Reading an antibody interface with a Cupriavidus RNA-binding protein

The target is an RNA-binding protein from Cupriavidus, or possibly one domain of it: MSILLLGNLDAAATDEEIGSFLVKYGLPQYTSIEHVAGDGTRPAVRLTFDTLDDDTLEKLRERIHDMFWRGHKISALVLRERFN

The starting binder is an antibody Fv, with heavy and light variable domains: VH: EVQLQESGPSLVKPSQTLSLTCSVTGDSIASGIWSWIRKFPGNKLEYMGYIYYNGKIYYHPSLKSRISITRDTSKNQYYLQLNSVTTEDTATYYCASEDDDVWGAGTTVTVSS VL: DIVLTQSPATLSVTPGDSVSLSCRASQSVRMYLHWYQQKSHESPRLLIKYQFFFQSGIPSRFSGSGSGTDFTLSINSVETEDFGMYFCQQEYGDALTFGGGTKLEIK

Predicted structure:
């Protein structure tokens, strides 16, 4: 299970459109999506992928980070759990 | 709205144990991640450690031999113990919610004979 | 530990100026770097995570940039409420560490 933080999205983008965009560029369909708080002007989502580990998701993240989508330059980051 | 408040002694003698309490309102410590941070004289900040909703704990490696973080979910409180303190442990101590980005007001602890 | 070096130590400006605060890491932290603000007699306040994730209520005049070892916090048209200390913090290494801070003060 791994988690992607995806930011600088078009505010009008729907969950389905986000999922389709990711699938187009080689990511699996997300298991769940959560809209995260911000100032409302720079929307972000947290996407869970039950079928991926962090290393695999990192390679896939590189495909989309800094890509323009719907007039916005997408930021993408693999969320890591803090070390114990 | 989440609020955190530190409490404990303002003066501790060297070699004693520093004990602090963080009281949390507006959210349950049984969810999320709860931390202790300190600010030394001279504006240096240090993450001391944090406790997860499931009871997992992280300690800063430099403190691991002396630090203990515990909680009481029924009181919605979590605690810091720092053993064998020296004057170098003089600092302002903060508790914080990592999920909510909320810090307590801080409590200043002086370690002095 | 990963050392974060912030420069300058003090930055004196007039409200309305645009400023950039530097944070340099001793080794790559990729994008796992955050910015905090601390005003006098207040607790630290998280501004930005990962250069692109802004906390609620942070004005659009704040922005973060960089990856790897070199990071910048930018404030376009500084306002009087912006004066105070600014800290960077990394979440990449085994130990979470803070930079030494930059004091933003009125000229």
């Amino acid at each position: 299970m791994s988690i992607l933080l995806l930011g600088n999205l078009d505010a009008a983008a729907t969950d389905e459109e986000i999922g389709s965009f990711l699938v187009k560029y080689g990511l699996p369909q997300y298991t769940s999506i959560e809209h995260v708080a911000g100032d409302g002007t720079r929307p972000a989502v947290r996407l869970t992928f039950d079928t991926l580990d962090d290393d695999t998701l990192e390679k896939l993240r590189e495909r989309i980070h800094d890509m323009f989508w719907r007039g916005h330059k997408i930021s993408a980051l693999v969320l890591r759990e803090r070390f114990n | 709205e989440v609020q955190l408040q530190e409490s404990g002694p303002s003066l501790v003698k060297p070699s004693q144990t520093l004990s602090l309490t963080c009281s949390v309102t507006g959210d349950s410590i049984a969810s999320g991640i709860w931390s202790w941070i300190r600010k030394f004289p001279g504006n240096k900040l240090e993450y001391m450690g944090y406790i997860y909703y499931n009871g997992k704990i992280y300690y800063h490696p430099s403190l691991k031999s002396r630090i203990s973080i515990t909680r009481d979910t029924s009181k919605n409180q979590y605690y810091l113990q720092l053993n064998s303190v020296t004057t170098e442990d003089t600092a302002t101590y903060y508790c914080a919610s990592e999920d909510d980005d909320v810090w307590g007001a801080g409590t200043t602890v002086t370690v002095s004979s | 530990d990963i050392v974060l070096t912030q420069s300058p130590a003090t930055l004196s400006v007039t409200p309305g100026d645009s400023v950039s605060l530097s944070c340099r890491a001793s080794q790559s932290v990729r994008m796992y770097l955050h910015w905090y603000q601390q005003k006098s007699h207040e607790s630290p306040r998280l501004l930005i995570k990962y250069q692109f994730f802004f906390q609620s209520g942070i004005p659009s005049r704040f922005s973060g940039s960089g990856s790897g070892t070199d990071f910048t916090l930018s404030i376009n048209s500084v306002e009087t409420e912006d004066f105070g200390m600014y800290f960077c913090q990394q979440e990449y290494g085994d130990a979470l560490t803070f930079g030494g801070g930059t004091k933003l003060e009125i000229k």

Antibody residues carry the prefix H: for the heavy chain or L: for the light chain, and target residues have none. Numbering runs sequentially along each chain shown. Every structure and every shift in binding described here is computed, and none has been checked by experiment.

The site includes a patch of strands bearing Leu5, Gly7, Ala44, Ser75 and Leu77, a loop containing Asp39 and Arg42, and a tail running from Leu79 to Asn84. At the start, the light chain's CDR-L2 loop covers the strands, while CDR-L3 and the heavy chain meet the tail. Each variant is compared with the baseline, the best design so far, which is initially the starting antibody.

What happens if we change L:Tyr92 to Ser? This CDR-L3 tyrosine rests against Arg80 and hydrogen-bonds to it through its own backbone. Predicted binding is much weaker, and the model cannot place the antibody reliably. Serine has the same backbone atoms, so the likely loss is the ring, which offers a broad surface to the tail.

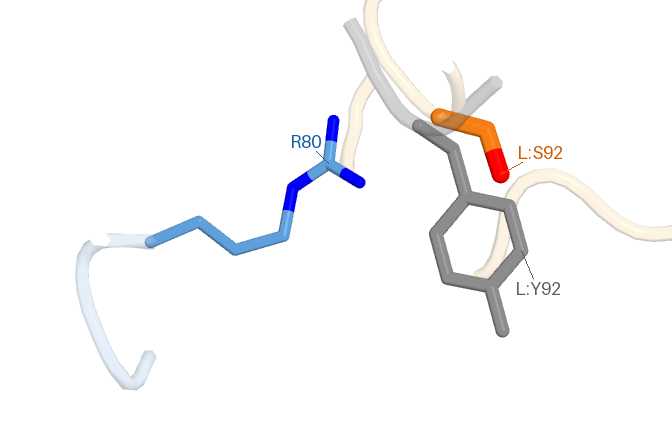
L:Tyr92 to Ser beside Arg80, with the old side chain gray, the new one orange and target residues blue, as in all the close-ups. Throughout, dashed lines are the polar contacts of just the one model drawn; the description keeps to bonds found in a majority of the models.

How about H:Ile57 to Ser, L:Arg30 to Tyr and L:Met31 to His together? The isoleucine has no steady target contact. In CDR-L1, the arginine forms a salt bridge with Glu58 while lying near the like-charged Arg61, and the methionine touches His65 and Leu77. The variant scores far below the baseline, with no dependable bound structure. Losing the salt bridge or the methionine's greasy contact could matter, but we cannot separate the three changes.

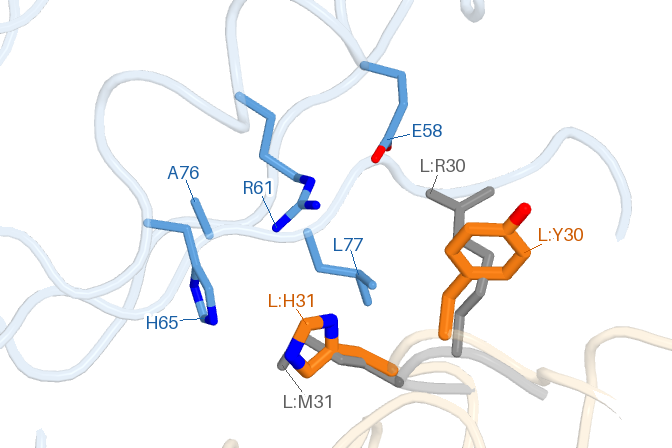
L:Met31 to His and L:Arg30 to Tyr, with Glu58, Arg61, His65 and Leu77.

What does H:Lys56 to Leu do? The lysine, in CDR-H2, makes a salt bridge with Glu81. Predicted binding is stronger, and this variant becomes the baseline. Leucine lies against Phe83, H:Ile57 gains a backbone hydrogen bond with Asn84, and H:Tyr58 reaches Arg82, although a few contacts elsewhere lapse. An exposed salt bridge competes with water, so covering a phenylalanine may be the more valuable job.

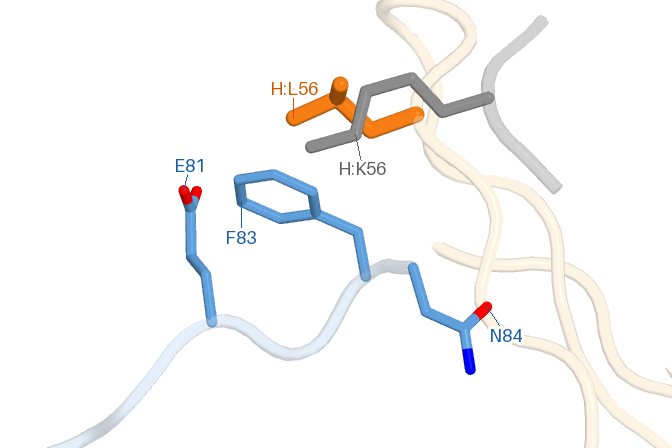
H:Lys56 to Leu, with Glu81, Phe83 and Asn84.

Now consider L:Gly93 to Ser, where the CDR-L3 glycine's backbone hydrogen-bonds to Arg82. What follows? By the model, the variant is much less likely to bind, and its position on the target is uncertain. Glycine permits backbone angles that other residues resist, so with these particular neighbours the loop may struggle to accommodate serine.

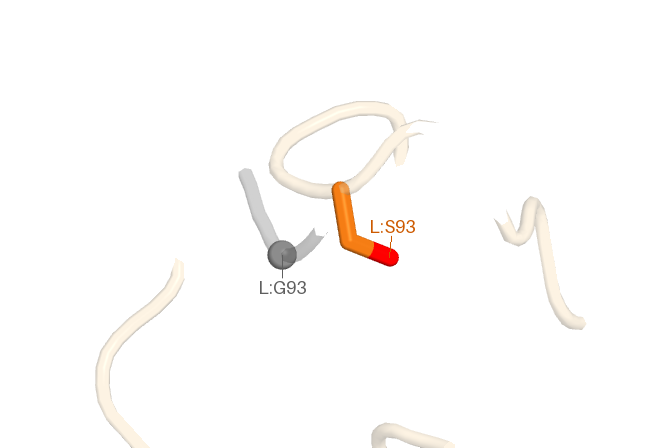
L:Gly93 to Ser, with no target residue close enough to be drawn.

What if we change L:Tyr50 to Met? This CDR-L2 ring spans Leu5, Leu77 and Leu79. Predicted affinity is far lower, and no convincing complex emerges. Methionine is hydrophobic too, but a thin, flexible chain probably cannot cover these leucines as a flat, rigid ring does.

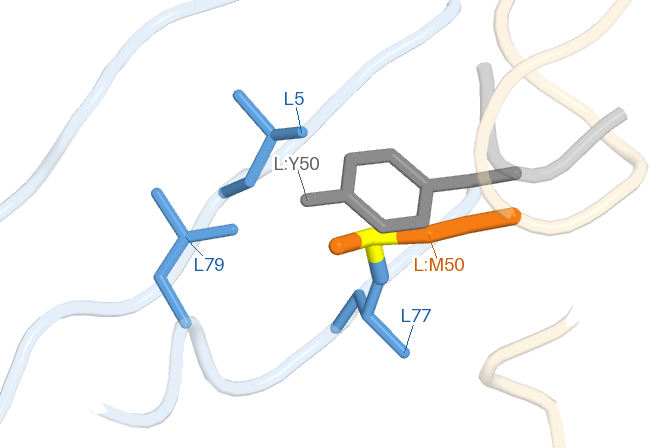
L:Tyr50 to Met, with Leu5, Leu77 and Leu79.

In CDR-L3, L:Ala95 only grazes Arg82. What comes of changing L:Ala95 to Asp? The modelled interface deteriorates sharply. The aspartate finds no lasting partner, and the heavy chain loses its bond to Asn84 and some contact with Glu81 and Arg82, despite gains elsewhere. A carboxylate that fails to pair may simply disturb the loop, especially next to the acidic L:Asp94.

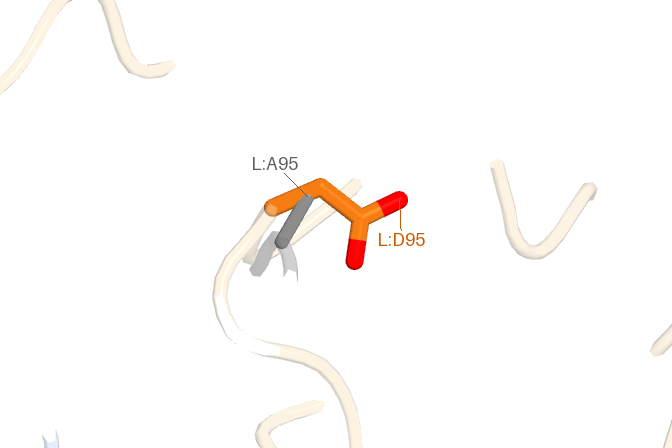
L:Ala95 to Asp, with no target residue near enough to appear.

How does L:Phe54 to Ile fare? This CDR-L2 phenylalanine lies against Asp39 and Arg42. It scores below the baseline. Isoleucine keeps Arg42 but misses Asp39, and nearby L:Phe52 loses Gly7 and Leu77. An aromatic ring seems better able to span this target loop, and may help seat the rest of CDR-L2.

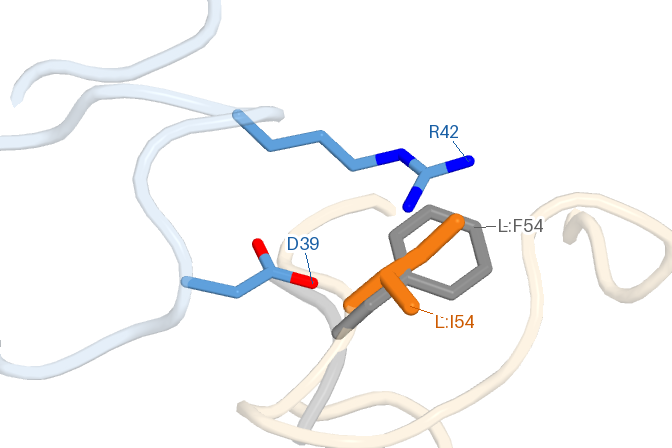
L:Phe54 to Ile, with Asp39 and Arg42.

Back in CDR-H2, H:Tyr52 touches Glu81 and hydrogen-bonds to the backbone of Arg82. What should we expect from H:Tyr52 to Arg? Predicted binding is weaker. Arginine bonds to the backbone of Glu81 without forming a salt bridge. Phe83 trades H:Leu56 for H:Ile33 and H:Tyr50, and the H:Ile57 bond to Asn84 disappears. The tail apparently settles into a less favorable arrangement.

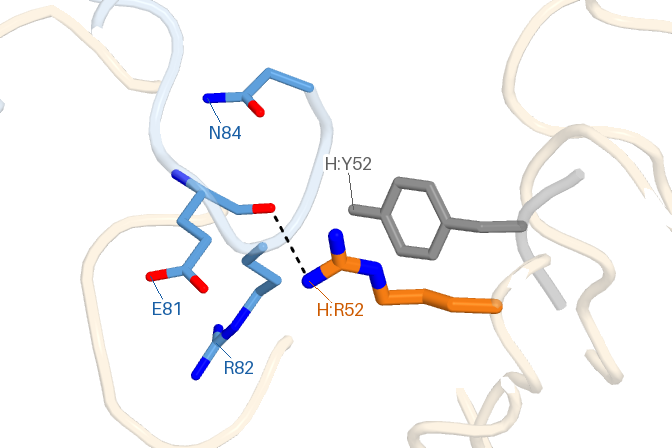
H:Tyr52 to Arg, with Glu81, Arg82 and Asn84.

H:Ile57 meets Asn84 backbone to backbone, so what is the effect of H:Ile57 to Asp? The variant is less likely to bind, by the model. Aspartate holds no steady contact, and H:Tyr52 and H:Tyr58 lose contacts with the tail, even as H:Glu98 gains a salt bridge with Arg82. The side chain may matter indirectly, by shaping the backbone that makes the bond.

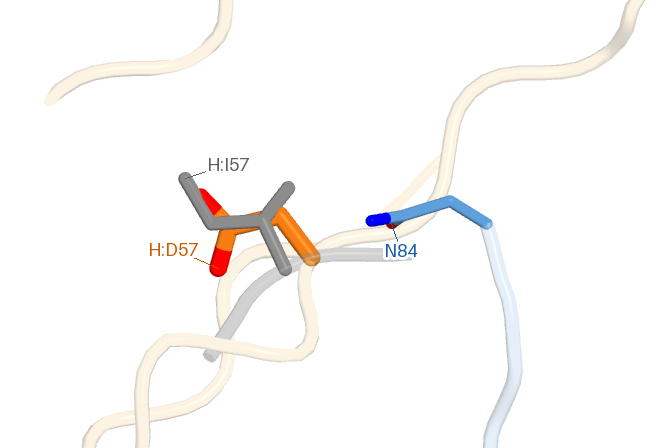
H:Ile57 to Asp, with Asn84.

And what of H:Ile57 to Thr, at that same backbone contact? Predicted affinity is essentially unchanged, so the baseline keeps isoleucine. The bond to Asn84 survives. Threonine and isoleucine both branch at the beta carbon and favor an extended backbone, which suggests that shape counts for more here than hydrophobicity.

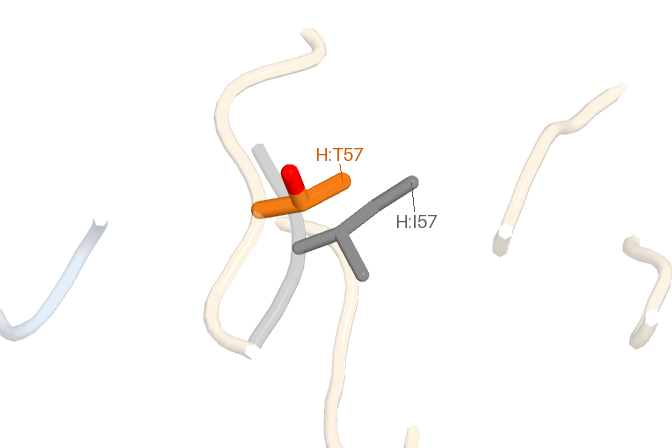
H:Ile57 to Thr, with no target residue close enough to be drawn.

L:Phe52 sits on the strands, touching Leu5, Gly7, Ser75 and Leu77. What happens with L:Phe52 to Trp? The variant falls far below the baseline, and the model finds no trustworthy way to dock it. Gly7, having no side chain, leaves a shallow hollow that plausibly fits one ring but not tryptophan's fused pair.

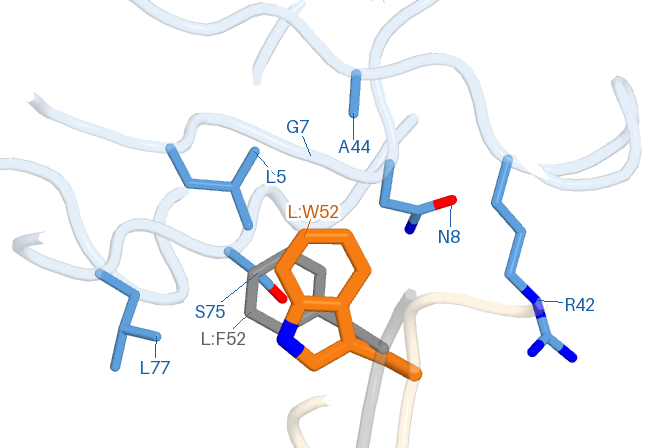
L:Phe52 to Trp, with Leu5, Gly7, Ser75 and Leu77.

Where does H:Leu56 to Ile take us, given that the leucine rests on Phe83? Predicted binding is much weaker. Isoleucine still touches Phe83, while H:Lys64 loses a hydrogen bond to the backbone of Asn84 and the light chain adds contact with Arg80. Branching closer to the backbone may shift the loop, but the contacts do not explain so large a drop.

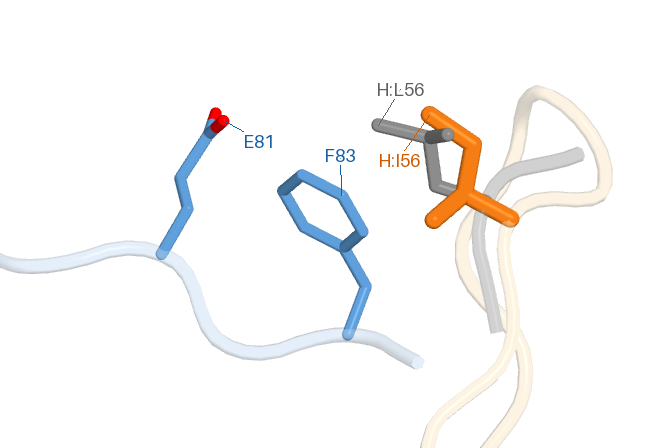
H:Leu56 to Ile, with Glu81 and Phe83.

What about combining L:Phe54 to Tyr, L:Gly93 to Ser and L:Asp94 to Ala? The phenylalanine touches Asp39 and Arg42, and the other two hydrogen-bond to Arg82 through their backbones. The modelled interface improves, and all three changes enter the baseline. Tyrosine keeps both contacts and adds a hydrogen bond to Arg42. L:Ser93 only brushes Arg82 and Phe83, while L:Ala94 bonds backbone to backbone with Phe83.

The tail also changes partners. Phe83 leaves H:Leu56 and meets L:Arg30, while Arg82 gains a hydrogen bond from H:Tyr50 and a salt bridge with H:Glu98. No single change can claim the gain, but the serine that was so costly alone is acceptable in this company.

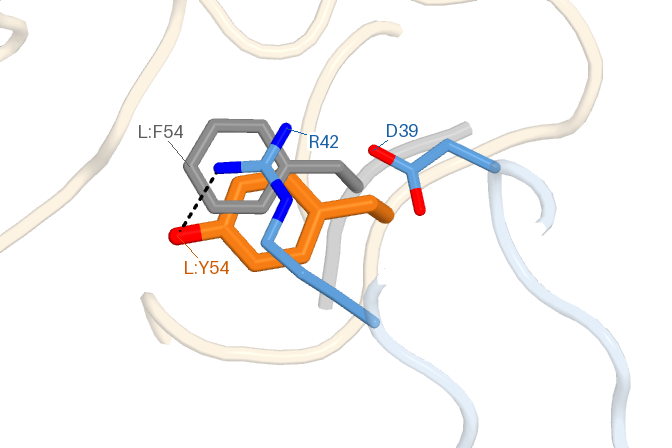
L:Phe54 to Tyr, with Asp39 and Arg42.

Suppose we change L:Tyr50 to Asp, L:Phe52 to Ile and L:Tyr92 to His. L:Tyr50 covers Leu5, Leu77 and Leu79, and L:Phe52 now covers Leu5 to Gly7 and Ser75 to Leu77. L:Tyr92 touches Phe83 and shares a backbone hydrogen bond with it. What is the result? Predicted affinity is far lower, and the binding geometry becomes unreliable. A charge against leucines is a likely cost, as is removing rings from the strands, though blame cannot be apportioned.

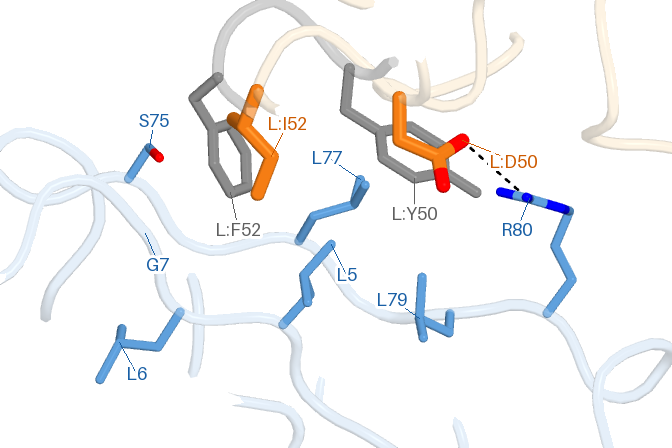
L:Phe52 to Ile and L:Tyr50 to Asp, with Leu5, Gly7, Ser75, Leu77 and Leu79.

What does L:Phe53 to Ile do, when that CDR-L2 ring touches Leu5, Val36 and Ala44? The variant scores above the baseline and replaces it. Isoleucine touches only Leu5, and L:Met31 loses Leu77, so the contacts offer no ready explanation. Perhaps a smaller hydrophobic side chain lets the neighbouring rings settle with less strain.

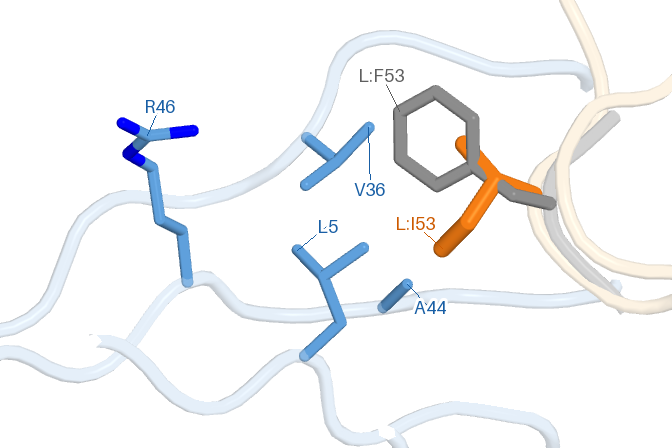
L:Phe53 to Ile, with Leu5, Val36, Ala44 and Arg46.

L:Ala94 shares a backbone hydrogen bond with Phe83. What happens on changing L:Ala94 to Asp, its original residue? By the model, binding becomes much less likely. Aspartate touches Phe83 but loses the bond, the salt bridge between H:Glu98 and Arg82 breaks, and several contacts of the starting design return. This change isolates position 94, and suggests that, at least beside L:Ser93, a small uncharged residue supports the tail's newer arrangement.

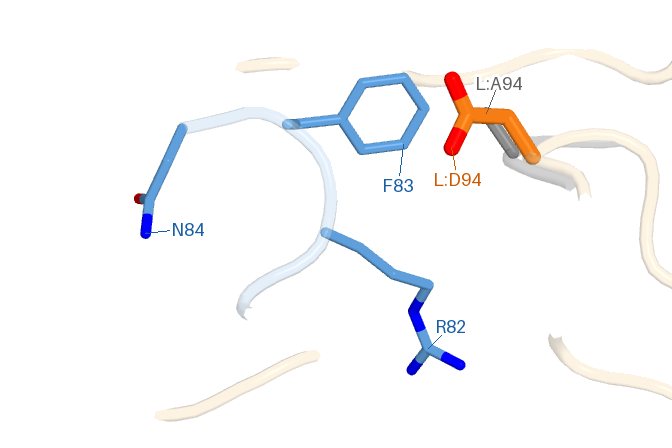
L:Ala94 to Asp, with Arg82, Phe83 and Asn84.

How does L:Phe52 to Tyr compare, adding a hydroxyl to the ring that lies across Leu5 to Gly7 and Ser75 to Leu77? The modelled interface deteriorates greatly. Tyrosine retains only Ser75, and Phe83 loses its contact with L:Arg30 and its bond to L:Tyr92. The hollow probably has neither room nor a partner for the hydroxyl, which would push the ring out.

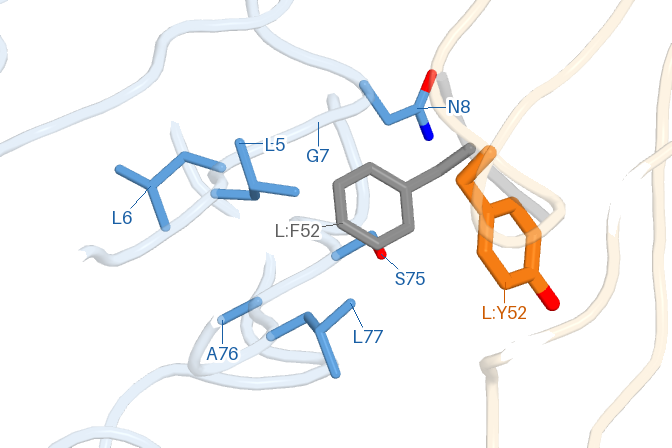
L:Phe52 to Tyr, with Leu5 to Asn8 and Ser75 to Leu77.

What of L:Phe52 to Pro, in that same seat on the strands? Predicted binding is far weaker, with no well-defined complex. Proline likely cannot fill the space the phenyl ring leaves, and it constrains the loop's backbone as well.

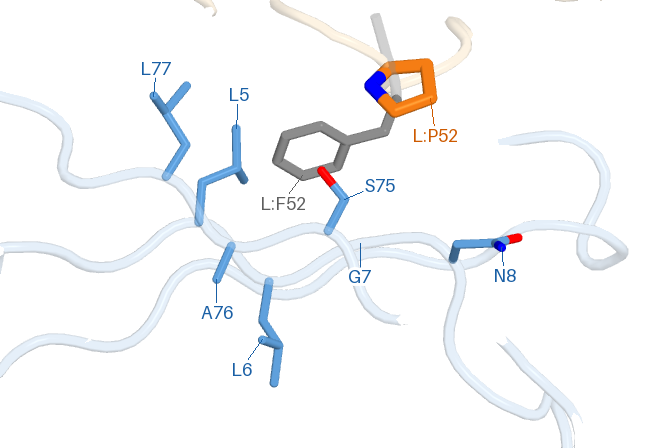
L:Phe52 to Pro, with Leu5 to Asn8 and Ser75 to Leu77.

The best design overall carries H:Lys56 to Leu, L:Phe53 to Ile, L:Phe54 to Tyr, L:Gly93 to Ser and L:Asp94 to Ala. Its predicted binding is far stronger than the starting antibody's, and the model is confident of its interface.

Its sequence is: VH: EVQLQESGPSLVKPSQTLSLTCSVTGDSIASGIWSWIRKFPGNKLEYMGYIYYNGLIYYHPSLKSRISITRDTSKNQYYLQLNSVTTEDTATYYCASEDDDVWGAGTTVTVSS VL: DIVLTQSPATLSVTPGDSVSLSCRASQSVRMYLHWYQQKSHESPRLLIKYQFIYQSGIPSRFSGSGSGTDFTLSINSVETEDFGMYFCQQEYSAALTFGGGTKLEIK

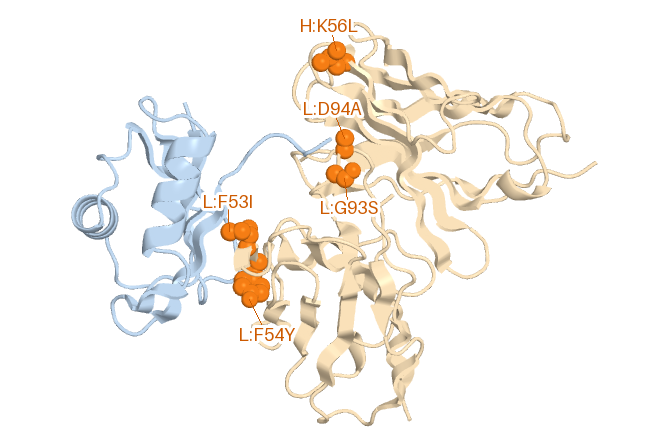
The whole final complex, target in pale blue and binder in pale orange, with side chains that differ from the start as orange spheres.

So what does this target want from a binder? On the strands, the predictions favor L:Tyr50 across the leucines and an unadorned phenylalanine at L:52 over Gly7. Beside them, they favor the smaller L:Ile53 against Leu5 and an aromatic residue at L:54 against Arg42. L:Met31 and L:Tyr32 extend the contact to His65, Leu77 and the backbone of Val78.

Along the tail, the favored design surrounds Arg82 with the acids H:Glu98 and L:Glu91, supported by H:Tyr50 and L:Leu96. It holds Phe83 with the ring of L:Tyr92 and with backbone bonds from L:Tyr92 and L:Ala94. In CDR-H2, the predictions favor tyrosine at H:52, leucine at H:56 and a beta-branched residue at H:57, although those preferences were tested before the tail changed partners.

The predictions argue against removing the rings at L:50 or L:92, against every replacement tried at L:52, and against serine at L:93 while aspartate occupies L:94. They also disfavor aspartate at L:95 or H:57. Even near an arginine-rich tail, an added acid appears to be a liability unless it is placed to form a pair.